User: The target is a Sphingomonadales ribosome-associated heat shock protein implicated in recycling the 50S subunit, or possibly one domain of it.

Target sequence: MRLDRLLVYLRLARTRSRACAFIEEGHIRLNGRHVRRAKEEIGIGDILVLPWGDGVRIIEILSLPDRRGPPGMARSHYRELDRSAQSAIAPNQTDD

Starting minibinder: SPELRKRFEELLEEFKRRIEEQAPKRSPKVIKIAGSIYDALEALGWKRPSPRMIRQLERFIRMLQ

The two are predicted to dock like this:
């Protein structure tokens, strides 16, 4: 799925034009690599690190949206790793 | 402020060192995520570090212990 459309559908950008500008600023990381192309392909399991306010947001894609739905639906498509980071990286759980 | 910049740089170097120390002990996915966070904070924070960036970075270092 295209990154610019994904950002709009997840409500991380209001319009496709703003999404393209955001991507082209060059501060987004996809699985650790720098991305600048609005048509970058995003899949399930991909990790995005996004500039957000005066910090960053780290999200894992859980499913691909097929439309720009309501805010609750948008949030169901990804998990925010920073908010769950208190236990998400640290725990060495043997059985997931 | 100059104090925030100095602390950000110190913590960023500590985060990088911790990622390298943890690489053989952690899953590849955890290390890839930590590296992505490091790269994003480095790119954004050296221009204008903020107290929020400092707190985020301290949290990430603790989680890699």
């Amino acid at each position: 799925m295209r990154l610019d459309r994904l950002l709009v559908y997840l409500r991380l950008a209001r319009t496709r034009s703003r999404a393209c500008a955001f991507i082209e600023e060059g501060h987004i990381r996809l699985n650790g690599r720098h991305v600048r192309r609005a048509k970058e392909e995003i899949g399930i399991g991909d990790i995005l690190v996004l500039p957000w306010g005066d910090g960053v947001r780290i999200i894992e894609i859980l499913s691909l949206p097929d439309r720009r739905g309501p805010p609750g639906m948008a949030r169901s498509h990804y998990r925010e790793l920073d908010r769950s980071a208190q236990s998400a990286i640290a725990p060495n759980q043997t059985d997931d | 402020s100059p104090e925030l910049r100095k602390r950000f740089e110190e913590l960023l170097e500590e985060f990088k060192r911790r990622i390298e120390e943890q690489a053989p002990k952690r899953s590849p996915k955890v290390i890839k995520i930590a590296g992505s966070i490091y790269d994003a904070l480095e790119a954004l924070g050296w221009k204008r570090p903020s107290p929020r960036m400092i707190r985020q970075l301290e949290r990430f270092i603790r989680m890699l212990q």

How does this 65-residue design sit?

Reply: Helix 2 lays I33, I37, A40, L41 and L44 across a nonpolar patch formed by target I47, V49, P51, V56 and I58. Helix 3 runs alongside, with R52 forming a salt bridge to target D54, Q56 hydrogen bonding to target V56 and D82, and F60 and M63 adding packing. All structures and outcomes here are computed, with none measured experimentally.

User: With the best design so far as the reference, what do D39T and F60W do?

Reply: This mutant is predicted to bind worse. In the reference, D39 grazes target R29 and G32, while F60 rests on target I58 and D82. Tryptophan may be too bulky there, but the mutant has no reliable pose to show it.

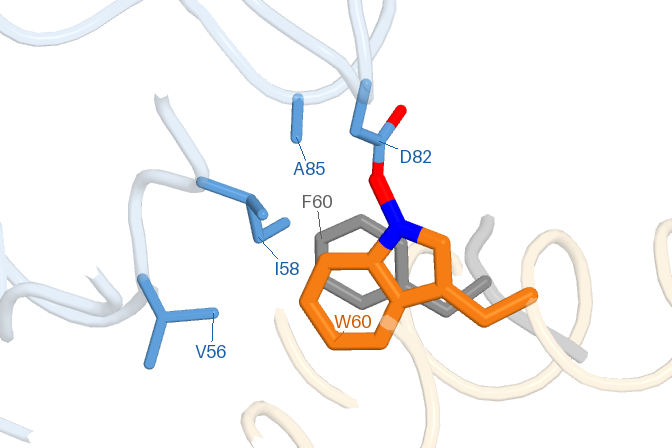
Binder F60W near target I58 and D82, with the old side chain gray, the new one orange and target residues blue. Throughout, dashed lines are the polar contacts of just the one model drawn; the discussion ignores those that don't recur across predictions.

User: What about R26I with M63Y?

Reply: Predicted affinity decreases. Isoleucine lacks the side-chain donors of R26, which hydrogen bonds to the backbone of target A90, and tyrosine puts a rigid ring where flexible M63 meets target I89. The binder's placement becomes uncertain, and either change could be responsible.

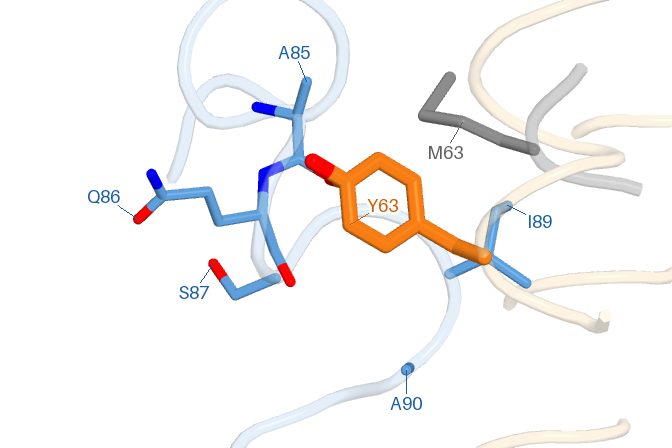
Binder M63Y beside target A85, I89 and A90.

User: And S36A with R52D?

Reply: The pair is expected to hurt, and yields no dependable pose. Alanine removes the hydroxyl of S36, a hydrogen-bond partner of the target G32 backbone. Aspartate at 52 puts a negative charge where arginine pairs with target D54, which plausibly causes repulsion.

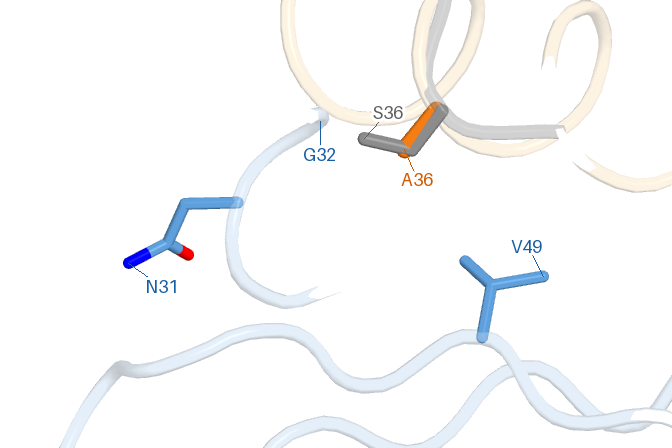
Binder S36A with target N31, G32 and V49.

User: How does R26Y with K47E fare?

Reply: It is computed to be unfavorable. Binder K47 has no consistent target partner, so losing the bond from R26 to target A90 is a possible cause. Without a settled pose, an effect of the charge reversal cannot be excluded.

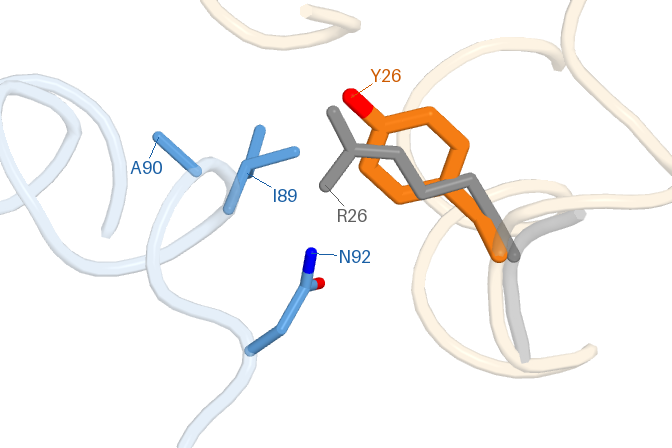
Binder R26Y, overlaid on the reference pose, near target I89, A90 and N92.

User: What if S36A comes with P24G?

Reply: Predicted affinity stays about the same. Binder position 24 makes no lasting contact either way. A36 gives up the hydrogen bond and only brushes target R29, G32 and V49. That bond seems dispensable, making R52D the likelier culprit in the earlier pair.

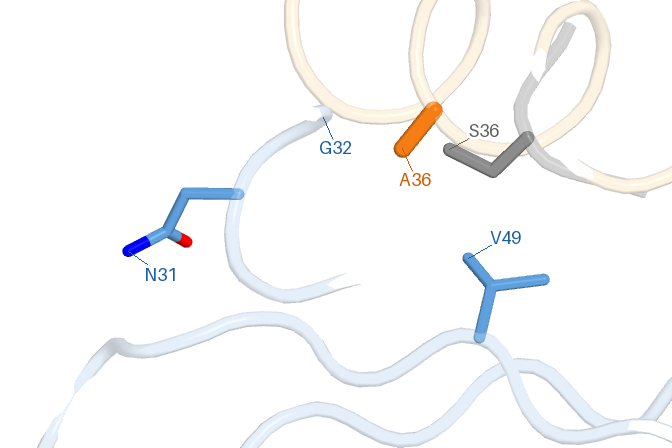
Binder S36A next to target N31, G32 and V49.

User: What happens with L41A and A43D?

Reply: The mutant is predicted to bind worse, with no clear placement. Alanine cannot reach as far as L41, which covers target V56, and aspartate adds charge where A43 skims target R29. Lost nonpolar coverage is one possible explanation.

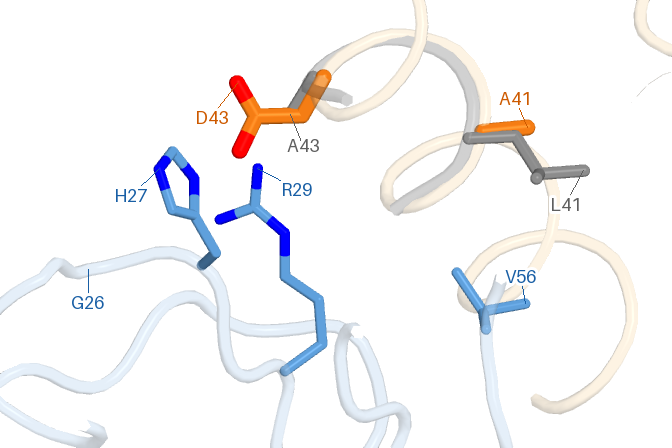
Binder L41A and A43D, overlaid on the reference pose, with target H27, R29 and V56.

User: And L44I with M63T?

Reply: Little change in affinity is expected. I44 touches target P51 and V56 more lightly than leucine does, while T63 reaches target A85 and A90 as well as I89. Binder K29 also nears the like-charged target R79. Gains and losses may cancel.

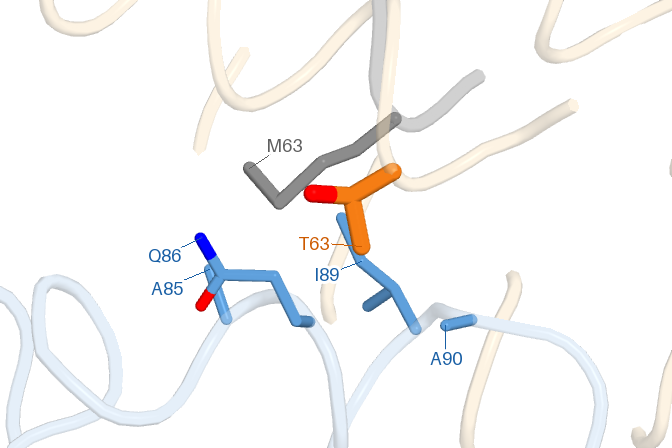
Binder M63T among target A85, I89 and A90.

User: What do R52K and Q56M do?

Reply: They are expected to reduce affinity. Lysine keeps a positive charge for target D54, but methionine cannot reproduce the hydrogen bonds from Q56 to target D82 and the V56 backbone. That may matter, though the new pose is too uncertain to interpret.

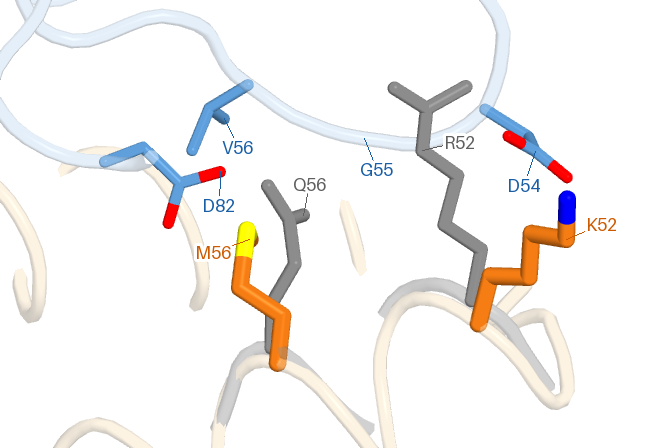
Binder R52K and Q56M, overlaid on the reference pose, near target D54, V56 and D82.

User: How about K32M with D39Y?

Reply: This mutant is predicted to bind better and becomes the reference. M32 keeps lysine's contact with target N31 and adds target I47, a natural partner for a nonpolar chain. Y39 lies against target R29, which aspartate only grazes. Binder S50 also shifts its hydrogen bond from the backbone of target D54 to the side chain. Better packing probably helps, but neither change is isolated.

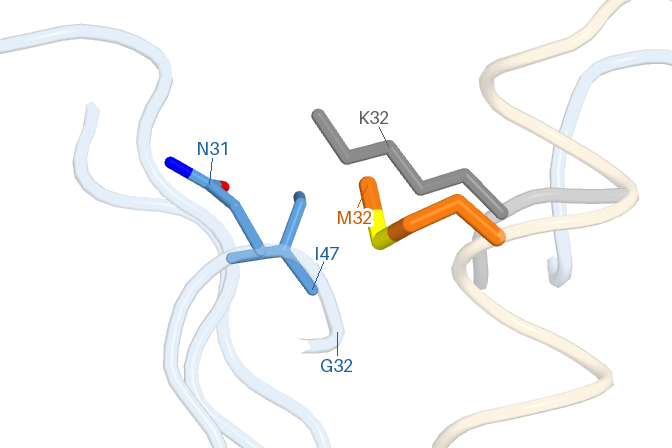
Binder K32M with target N31, G32 and I47.

User: What about V30K and M32S?

Reply: Predicted affinity decreases sharply, and no trustworthy pose emerges. Serine is probably too short to span target N31 and I47 as M32 does. Lysine brings a long, charged chain to where V30 lightly meets target I89, P91 and N92. Either could disrupt the fit.

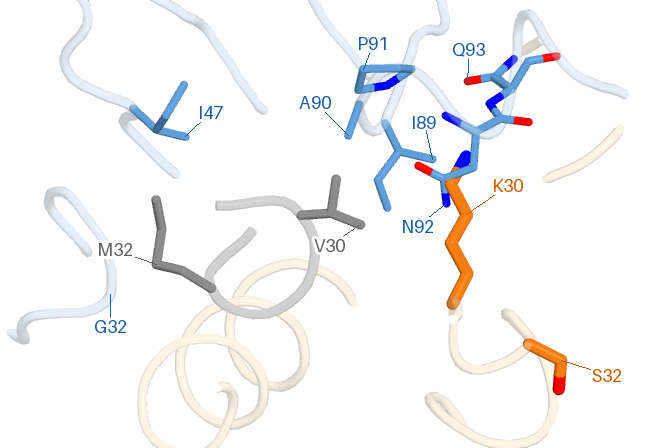
Binder V30K and M32S, overlaid on the reference pose, near target G32, I47, I89 and P91.

User: And S36D with S50T?

Reply: These are expected to enhance affinity greatly, and both carry forward into the reference. D36 keeps serine's hydrogen bond to the target G32 backbone and its contact with V49, and adds packing and a salt bridge with target R29. T50 holds target D54 much as serine does. Binder I37 gains target V49, and Q56 gains target G55. The new charge pair is the likeliest explanation, although the changes come together.

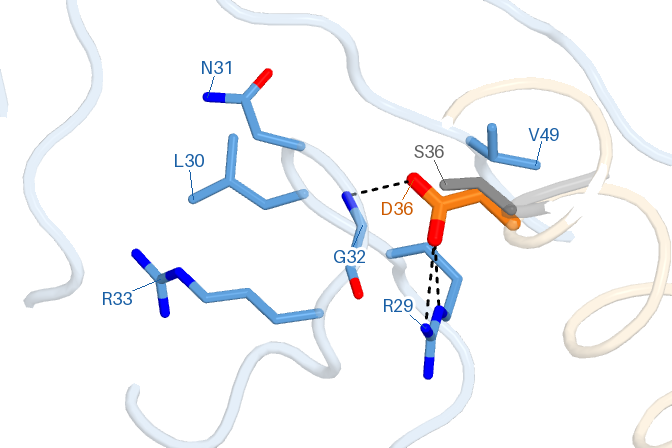
Binder S36D with target R29, G32 and V49.

User: What do Y39Q and T50R do?

Reply: They are computed to be roughly neutral. Q39 leans on target R29 as tyrosine does, suggesting that a ring is optional. R50 trades a hydrogen bond to target D54 for a salt bridge. Binder F60 picks up target I89, while L44 loses D54.

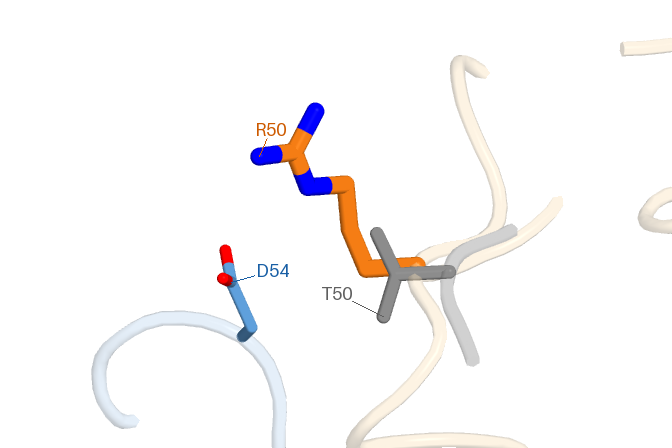
Binder T50R beside target D54.

User: How does I37V with L44E fare?

Reply: Predicted affinity hardly moves. The smaller V37 still reaches target V49 and I58, and E44 rests on target P51 instead of leucine's partners, D54 and G55. Binder I33 gains target I58 as M32 loses I47. Position 44 may be exposed enough to accept a charge.

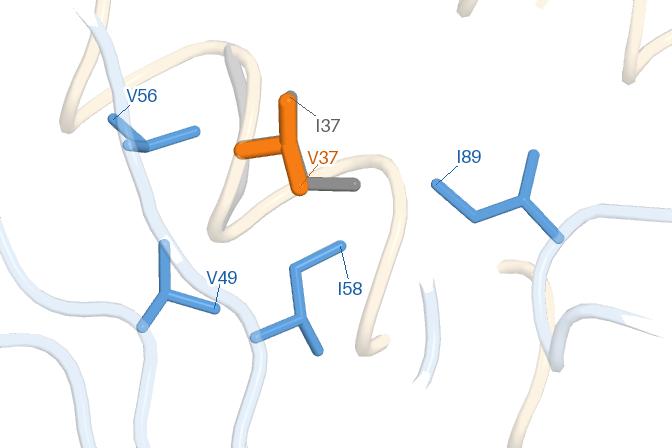
Binder I37V among target V49, V56 and I58.

User: What about R52Y with Q56M?

Reply: This pair is expected to hurt. Y52 touches target D54 and G55 but cannot form the salt bridge. M56 keeps target G55 while losing V56 and the hydrogen bond to its backbone. Binder M32 also loses target G32, and F60 loses D82. Packing seems a poor substitute for these polar links.

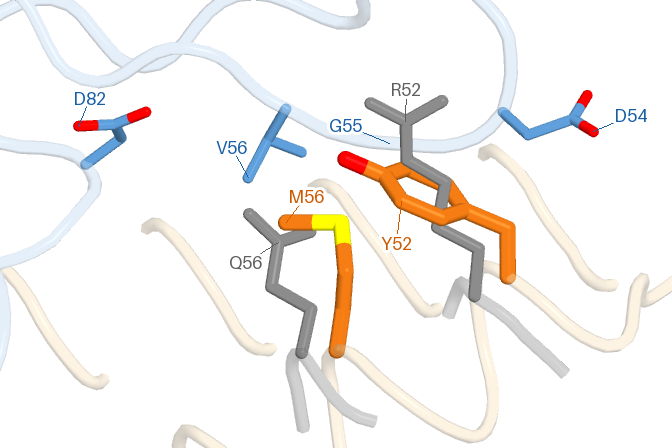
Binder R52Y and Q56M with target D54, G55 and V56.

User: And K29H with A43G?

Reply: The mutant is predicted to bind worse. Binder H29 still touches target I47 but loses lysine's salt bridge with E60. G43 retains little of alanine's contact with target H27 and may loosen the helix. New contacts from binder F60 to target I89 and M63 to A90 apparently do not compensate.

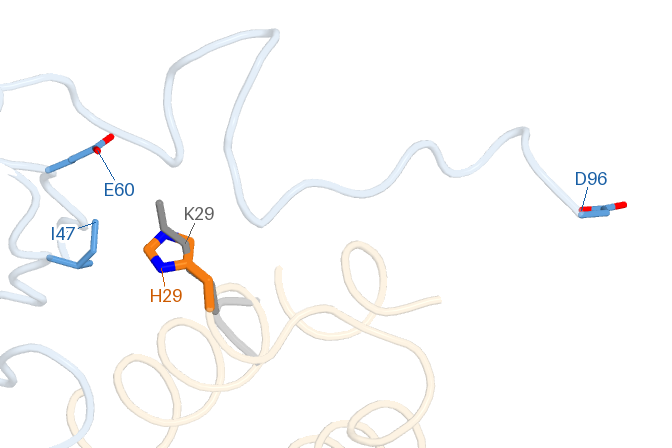
Binder K29H near target I47 and E60.

User: What happens with V30Y and Q56S?

Reply: They are computed to be strongly unfavorable. Y30 sits more firmly on target I89 than valine does, but S56 only skims target D54 and G55, losing glutamine's packing and its bond to the V56 backbone. Binder I37 also leaves target V49. Serine is plausibly too short, though the bulk of Y30 could contribute.

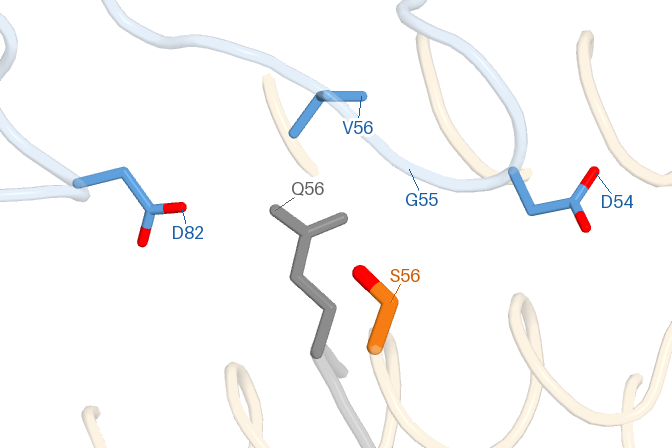
Binder Q56S with target D54, G55 and V56.

User: How about L41F with M63Q?

Reply: Predicted affinity increases, so this becomes the reference. F41 stays on target V56 but drops G55, while Q63 adds target A90 to I89. Binder I33 gains target A88 and I89, and I37 also reaches I89. Closer packing there may outweigh the losses: binder K29 and M32 leave target I47, and the salt bridge to target E60 disappears.

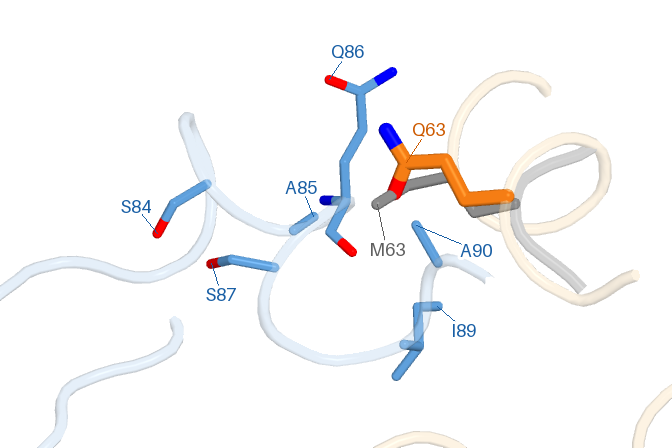
Binder M63Q beside target A85, I89 and A90.

User: Which design is best overall?

Reply: That one, carrying K32M, S36D, D39Y, L41F, S50T and M63Q. It is predicted to bind far better than the start, with a confidently modelled interface.

Final sequence: SPELRKRFEELLEEFKRRIEEQAPKRSPKVIMIAGDIYYAFEALGWKRPTPRMIRQLERFIRQLQ

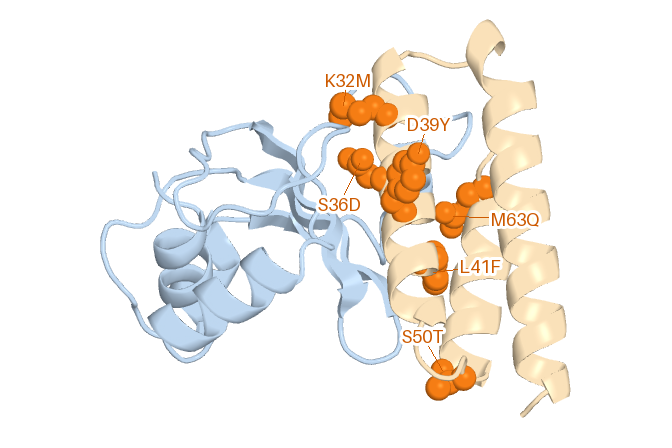
The final complex, with the target pale blue, the binder pale orange and side chains that differ from the start as orange spheres.

User: What does this target want from a binder?

Reply: The predictions favor nonpolar side chains at binder 33, 37, 40, 41 and 60, covering target I47, P51, V56, I58 and I89. Around these, they favor aspartate at 36 for target R29, arginine at 52 for target D54, and glutamine at 56 for the target V56 backbone. Methionine at 32 and glutamine at 63 belong to the best design, and R26 is worth keeping for the target A90 backbone.

There appears to be room for tyrosine or glutamine at binder 39, threonine or arginine at 50, and several side chains at 44. The salt bridge to target E60 seems optional.

Because the changes come in pairs, the cautions are inferences. The predictions argue against acid at binder 52, losing the hydrogen bond at 56, shrinking 32 or 41, enlarging 30 or 60, and putting glycine or aspartate at 43.